Q: Which surface of the target, an archaeal acylphosphatase, does this antibody Fv cover?

Target: MNEEKRVEIKVFGLVQGVFFRASTRDVGRKLGLKGTVRNMNDGSVEIIAEGTEEKLSKLIKFAKQGPPSAEVYDVQVTWIQAKGDMTYFGISF

Starting Fv: VH: QVQLVQSGAEVKKPGASVKVSCKASGYTFTGYNINWMRQAPGQGLEWMGWINPNAGNQTYADKFQGRVTFTLDTSISTAYMELSRLRSDDTAVYYCARLSGKRQGFDYWGQGTLVTVSS VL: DVVMTQSPLSLPVTLGQPASISCRSSQSVLSSLGKELLHWYLQKPGQSPQLLIYLGSNRFSGVPDRFSGSGSGTDFTLKISRVEAEDVGVYYCMQVLQNLFTFGQGTKLEIK

A: It covers a patch of strands and adjoining loops. The light chain lies along the target's Tyr73, Asp74 and Val75, while heavy-chain CDR-H2 meets the target loops around Gln16 and Asp42. Numbering runs sequentially along each chain. The structures and binding effects are all computed, so experiments might show otherwise.

Q: What is the verdict on light-chain p.Ser31His+p.Ser32Arg: tighter, looser or the same?

A: Far looser, by prediction. In CDR-L1, Ser31 hydrogen-bonds to the backbone of target Tyr73, and Ser32 to target Asp74 and the Val75 backbone. Larger side chains may not fit there, but the mutant cannot be placed reliably. The starting Fv remains the current lead.

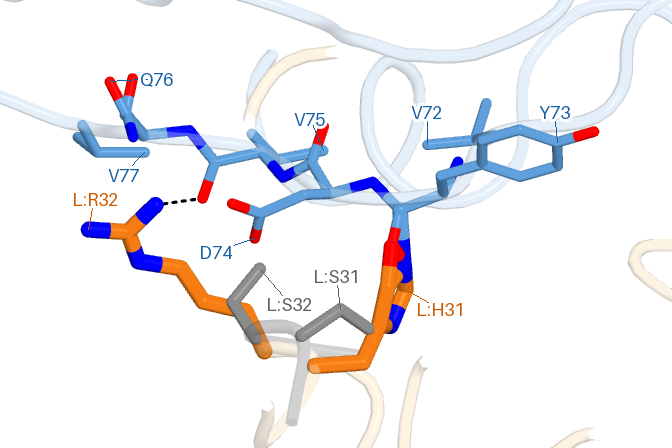
Light-chain p.Ser31His+p.Ser32Arg near target Tyr73, Asp74 and Val75, with old side chains gray, new ones orange and target residues blue. Here and below, any dashes link polar atoms that lie close in one sampled model; the text follows the consensus of the predictions, so the two can differ.

Q: Is binding enhanced by light-chain p.Lys35Asn?

A: Yes, predicted binding improves, making this the current lead. The CDR-L1 lysine rests against target Tyr73, whereas asparagine makes no lasting contact. Light-chain Gln98 gains a hydrogen bond to target Gln76, while light-chain Leu33 and Asn99 lose contacts with target Tyr73. This exchange does not clearly explain the gain.

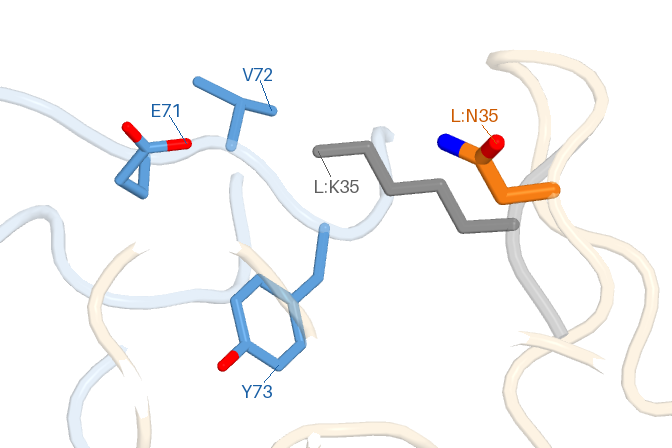
Light-chain p.Lys35Asn near target Glu71, Val72 and Tyr73.

Q: What would you expect light-chain p.Ser32Leu+p.Leu33Lys to do to binding?

A: Weaken it greatly, the model suggests. Leucine lacks the serine's hydrogen-bonding hydroxyl, and lysine puts a positive charge where light-chain Leu33 touches target Lys64 and Val72. Either could hurt, though no dependable bound structure emerges to tell.

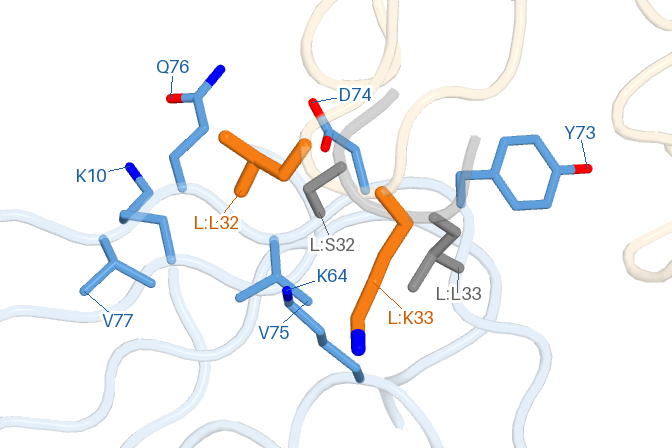
Light-chain p.Ser32Leu+p.Leu33Lys, overlaid on the earlier design's pose, near target Lys64, Asp74 and Val75.

Q: True or false: heavy-chain p.Asn54Arg + light-chain p.Gln98Asn would cost some binding.

A: False; the mutant gains predicted binding and becomes the current lead. The CDR-H2 arginine lies against target Gly17, as asparagine does. The shorter CDR-L3 amide still touches target Phe12 and hydrogen-bonds to target Gln76. The contacts offer no explanation, and neither mutation can be credited separately.

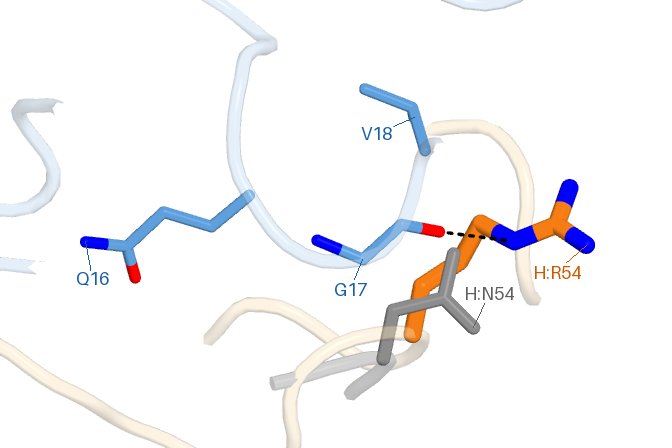
Heavy-chain p.Asn54Arg near target Gln16, Gly17 and Val18.

Q: Is light-chain p.Leu97Arg worth pursuing?

A: Yes, it is predicted to bind better and is carried forward. Neither side chain holds a stable contact from this CDR-L3 position. Heavy-chain Thr59 now touches target Asp42, while heavy-chain Trp50 leaves target Asp42 and Gly43. Positive charge may suit a patch with several acidic residues, but that is inference.

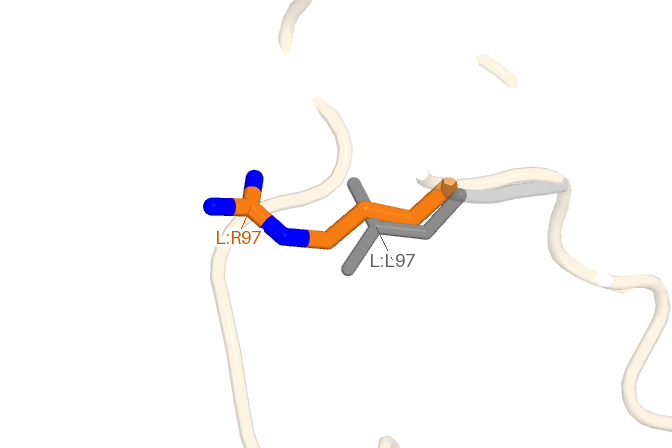
Light-chain p.Leu97Arg, with no target residue near enough to draw.

Q: Tighter, looser or the same with heavy-chain p.Gly101Pro?

A: About the same, as computed, so the current lead stands. This CDR-H3 glycine only grazes target Leu14, Glu71 and Tyr73. Proline settles against that leucine, but heavy-chain Ser100 loses its backbone hydrogen bond to target Tyr73, perhaps cancelling the benefit.

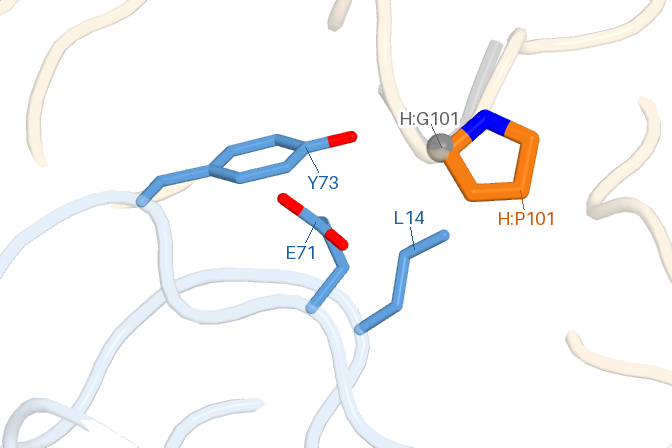
Heavy-chain p.Gly101Pro near target Leu14, Glu71 and Tyr73.

Q: Does heavy-chain p.Gly101Pro+p.Gln104Arg enhance binding?

A: No, modelled binding is diminished. Proline touches target Leu14 and Glu71, while arginine keeps glutamine's contact with target Tyr73 and adds a hydrogen bond to the target's Val72 backbone. Heavy-chain Ser100 and Thr59 each lose a contact. Since proline alone is neutral, arginine is the likely liability in this pairing, despite its extra bond.

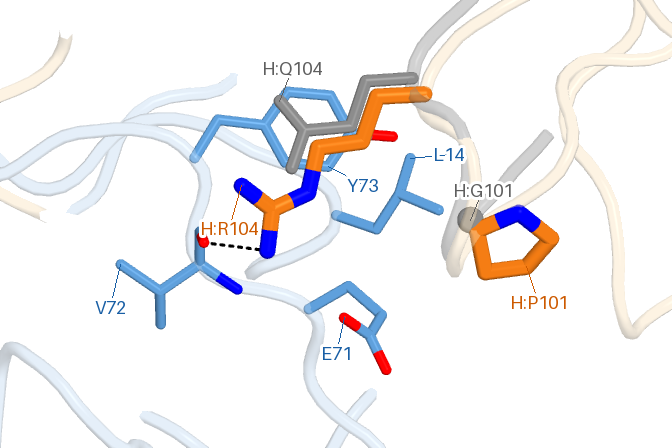
Heavy-chain p.Gly101Pro+p.Gln104Arg near target Leu14, Glu71, Val72 and Tyr73.

Q: What should heavy-chain p.Leu99Val + light-chain p.Ser31Phe do, if anything?

A: The expected effect is much weaker binding. The CDR-H3 leucine touches target Leu14 and Tyr73, and the shorter valine holds neither. Phenylalanine still meets target Asp74 but cannot make serine's hydrogen bond to the target's Tyr73 backbone. Either loss could be responsible.

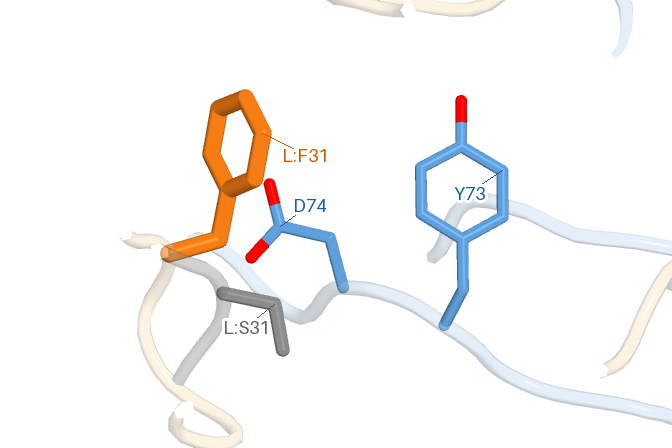
Light-chain p.Ser31Phe near target Tyr73 and Asp74.

Q: True or false: heavy-chain p.Gln58Ser gives up some binding.

A: False; predicted binding is retained, though without a gain the mutation is left behind. Glutamine and serine both merely brush target Asn41, so this CDR-H2 side chain seems peripheral.

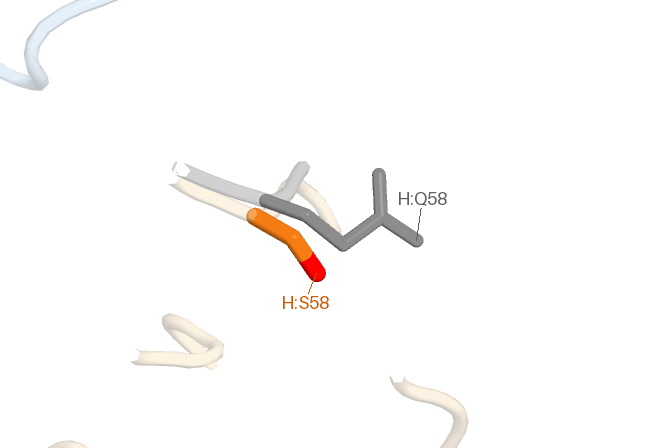
Heavy-chain p.Gln58Ser, with no target residue close enough to show.

Q: Is heavy-chain p.Gly101Pro + light-chain p.Val96Leu worth taking further?

A: Yes, it binds better in the model and becomes the current lead. The CDR-L3 leucine reaches target Tyr73, where valine has no firm contact in the preceding lead. Proline lies against target Leu14 and Glu71, and its backbone takes over the hydrogen bond to target Tyr73 from heavy-chain Ser100. Light-chain Arg97 also gains a salt bridge with target Asp74. Proline alone is neutral, so the longer hydrophobic side chain probably supplies the gain, possibly in cooperation with it.

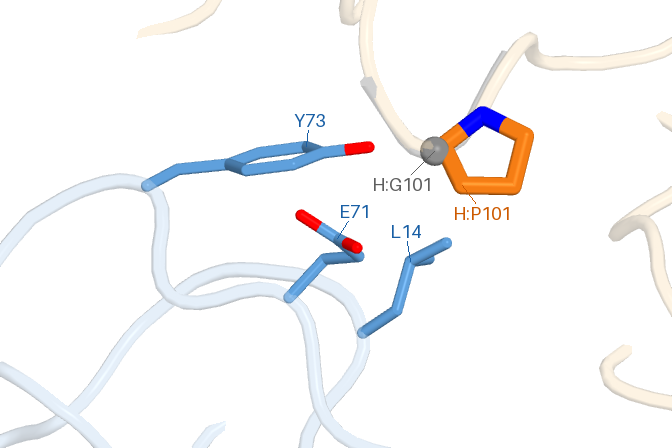
Heavy-chain p.Gly101Pro beside target Leu14, Glu71 and Tyr73.

Q: What is the verdict on light-chain p.Ser31Gly?

A: Much looser, by prediction. Glycine loses the hydrogen bond to the target's Tyr73 backbone and scarcely reaches target Asp74. Other light-chain residues pick up contacts with that tyrosine, but heavy-chain Trp50, Asn52 and Pro101 each lose a target contact. This single mutation suggests that the serine's hydroxyl matters, and small size is not enough.

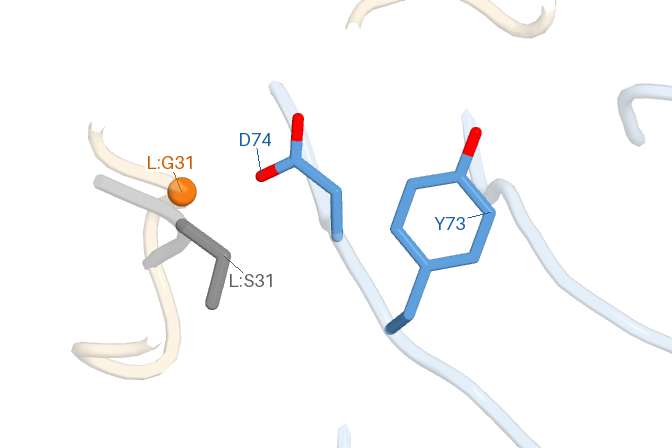
Light-chain p.Ser31Gly near target Tyr73 and Asp74.

Q: Is binding enhanced by heavy-chain p.Ser100Asn + light-chain p.Arg97His?

A: No, computed binding is diminished. Heavy-chain position 100 only skims target Tyr73 with either residue. Histidine, shorter and mostly uncharged, gives up arginine's salt bridge with target Asp74 and hardly touches it. That is the likelier cause, though the mutations are not separated.

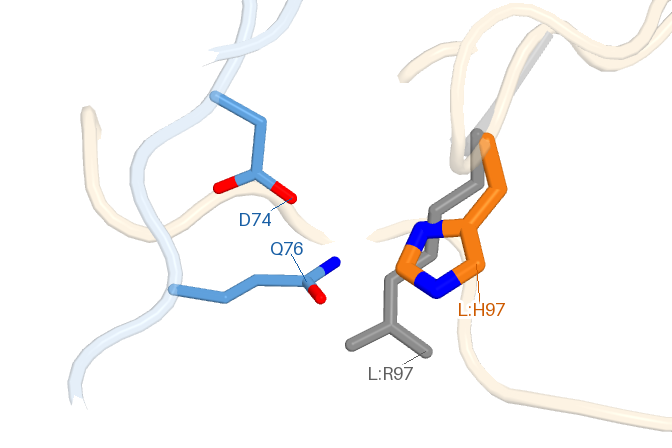
Light-chain p.Arg97His near target Asp74 and Gln76.

Q: What do you expect from heavy-chain p.Gln104Lys + light-chain p.Leu33Val?

A: A large drop in predicted binding. Lysine loses glutamine's contact with target Tyr73. Valine still touches target Lys64 but, unlike leucine, misses target Val72 and Tyr73. The salt bridges to target Glu71 and Asp74 also go, as does the hydrogen bond from heavy-chain Pro101. Thinner packing around the tyrosine may unsettle its surroundings.

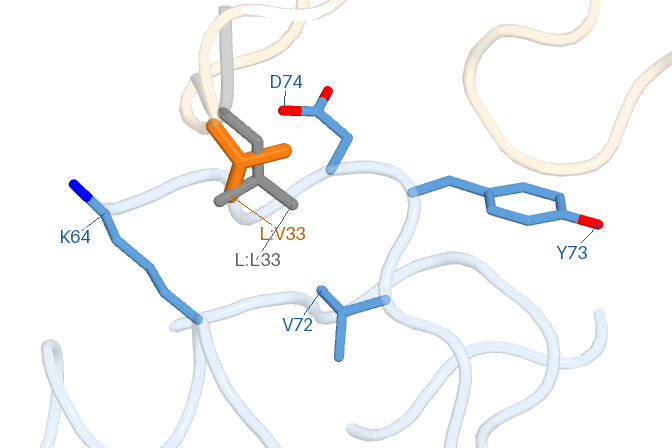
Light-chain p.Leu33Val near target Lys64, Val72 and Tyr73.

Q: True or false: light-chain p.Ser32Tyr+p.Leu33Ile would cost binding.

A: True, and the modelled loss is large. Tyrosine keeps the backbone hydrogen bond to target Asp74 but trades serine's other two bonds for packing against target Lys64 and Val75. Isoleucine keeps leucine's contacts and adds target Asp74 and Val75, while heavy-chain Lys102 loses its salt bridge with target Glu71. Extra packing apparently cannot replace those polar interactions.

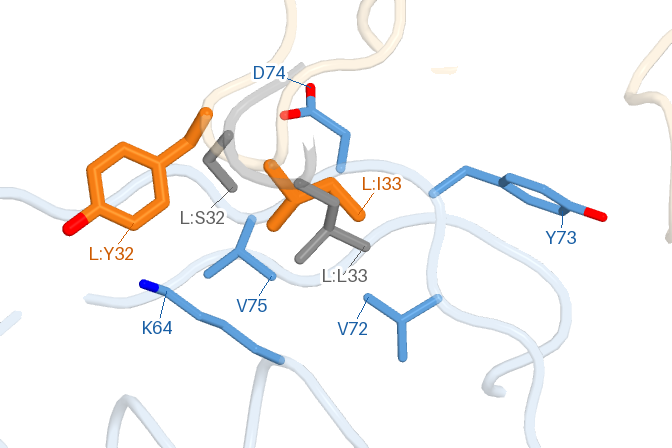
Light-chain p.Ser32Tyr+p.Leu33Ile near target Lys64, Asp74 and Val75.

Q: Is light-chain p.Ser32Ile+p.Leu33Tyr worth pursuing?

A: No, it is predicted to bind far worse. Isoleucine touches target Lys64 and Val75 but, of serine's hydrogen bonds, retains only the backbone one to target Asp74. Tyrosine preserves leucine's packing and bonds to the target's Lys64 backbone. Light-chain Ser31 also loses its bond to target Tyr73, again suggesting a disrupted hold on the strand.

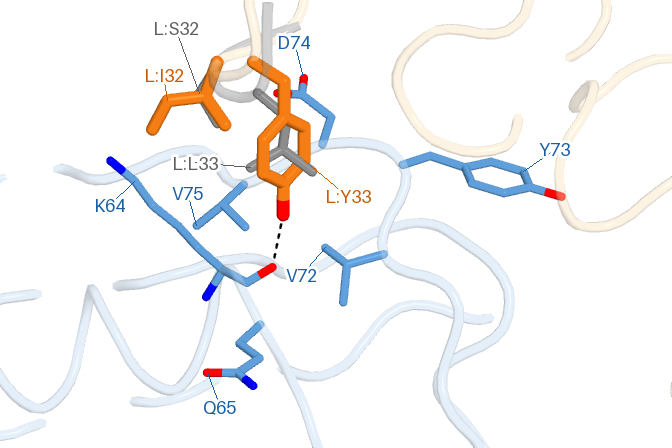
Light-chain p.Ser32Ile+p.Leu33Tyr near target Lys64, Tyr73, Asp74 and Val75.

Q: Does heavy-chain p.Trp50His make binding tighter, looser or the same?

A: Looser, as computed. In the current lead this CDR-H2 tryptophan rests on target Leu14. Histidine makes no persistent contact, and heavy-chain Arg54 comes away from target Gly17. The smaller, more polar ring is probably a poorer partner for leucine.

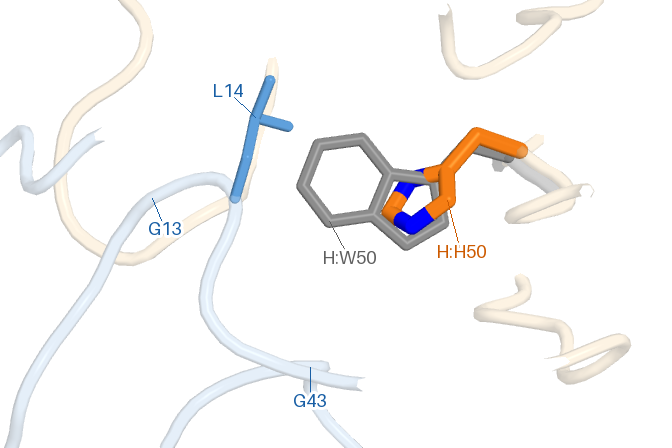
Heavy-chain p.Trp50His near target Gly13, Leu14 and Gly43.

Q: Does heavy-chain p.Pro101Val enhance binding?

A: No, predicted binding is essentially unaltered, so proline stays. Valine still touches target Leu14 but drops the contact with target Glu71 and the bond to target Tyr73. Heavy-chain Lys102 loses its salt bridge and heavy-chain Gln104 its packing. Heavy-chain Arg103 may compensate with new hydrogen bonds to target Glu71 and Val72.

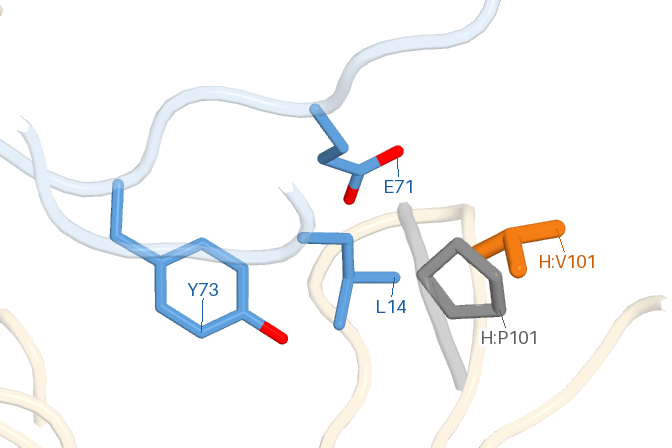
Heavy-chain p.Pro101Val near target Leu14, Glu71 and Tyr73.

Q: Which design is best overall?

A: The one combining heavy-chain p.Asn54Arg+p.Gly101Pro with light-chain p.Lys35Asn+p.Val96Leu+p.Leu97Arg+p.Gln98Asn. It is predicted to bind far better than the starting Fv, with a confidently modelled interface.

Final Fv: VH: QVQLVQSGAEVKKPGASVKVSCKASGYTFTGYNINWMRQAPGQGLEWMGWINPRAGNQTYADKFQGRVTFTLDTSISTAYMELSRLRSDDTAVYYCARLSPKRQGFDYWGQGTLVTVSS VL: DVVMTQSPLSLPVTLGQPASISCRSSQSVLSSLGNELLHWYLQKPGQSPQLLIYLGSNRFSGVPDRFSGSGSGTDFTLKISRVEAEDVGVYYCMQLRNNLFTFGQGTKLEIK

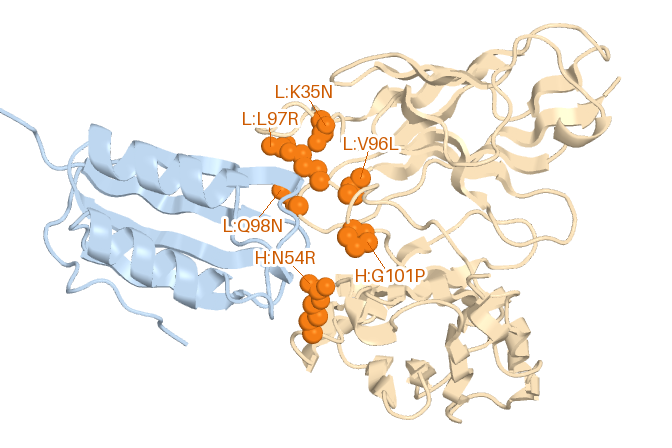
The whole final complex, with the target pale blue, the binder pale orange and side chains that differ from the start as orange spheres.

Q: What does this target want from a binder?

A: The predictions favor small hydrogen-bonding side chains against the target strand from Tyr73 to Val75, namely light-chain Ser31 and Ser32, with Leu33 packed beside them. The evidence is cleanest for light-chain Ser31, since the other two change only in double mutants.

They also favor packing around target Tyr73 from light-chain Leu96 and heavy-chain Leu99 and Gln104, and a large aromatic, heavy-chain Trp50, on target Leu14. Light-chain Arg97 supplies positive charge near target Asp74, and asparagine is preferred to lysine at light-chain position 35. Heavy-chain Arg54 and light-chain Asn98 are supported only as a pair, while heavy-chain positions 58 and 101 tolerate the substitutions tried.

The predictions argue against replacing either of those serines with a bulky residue, shortening the hydrophobic contacts, or putting a positive charge at heavy-chain position 104. Added contacts do not by themselves mean better predicted binding, especially when hydrogen bonds to the target strand are lost.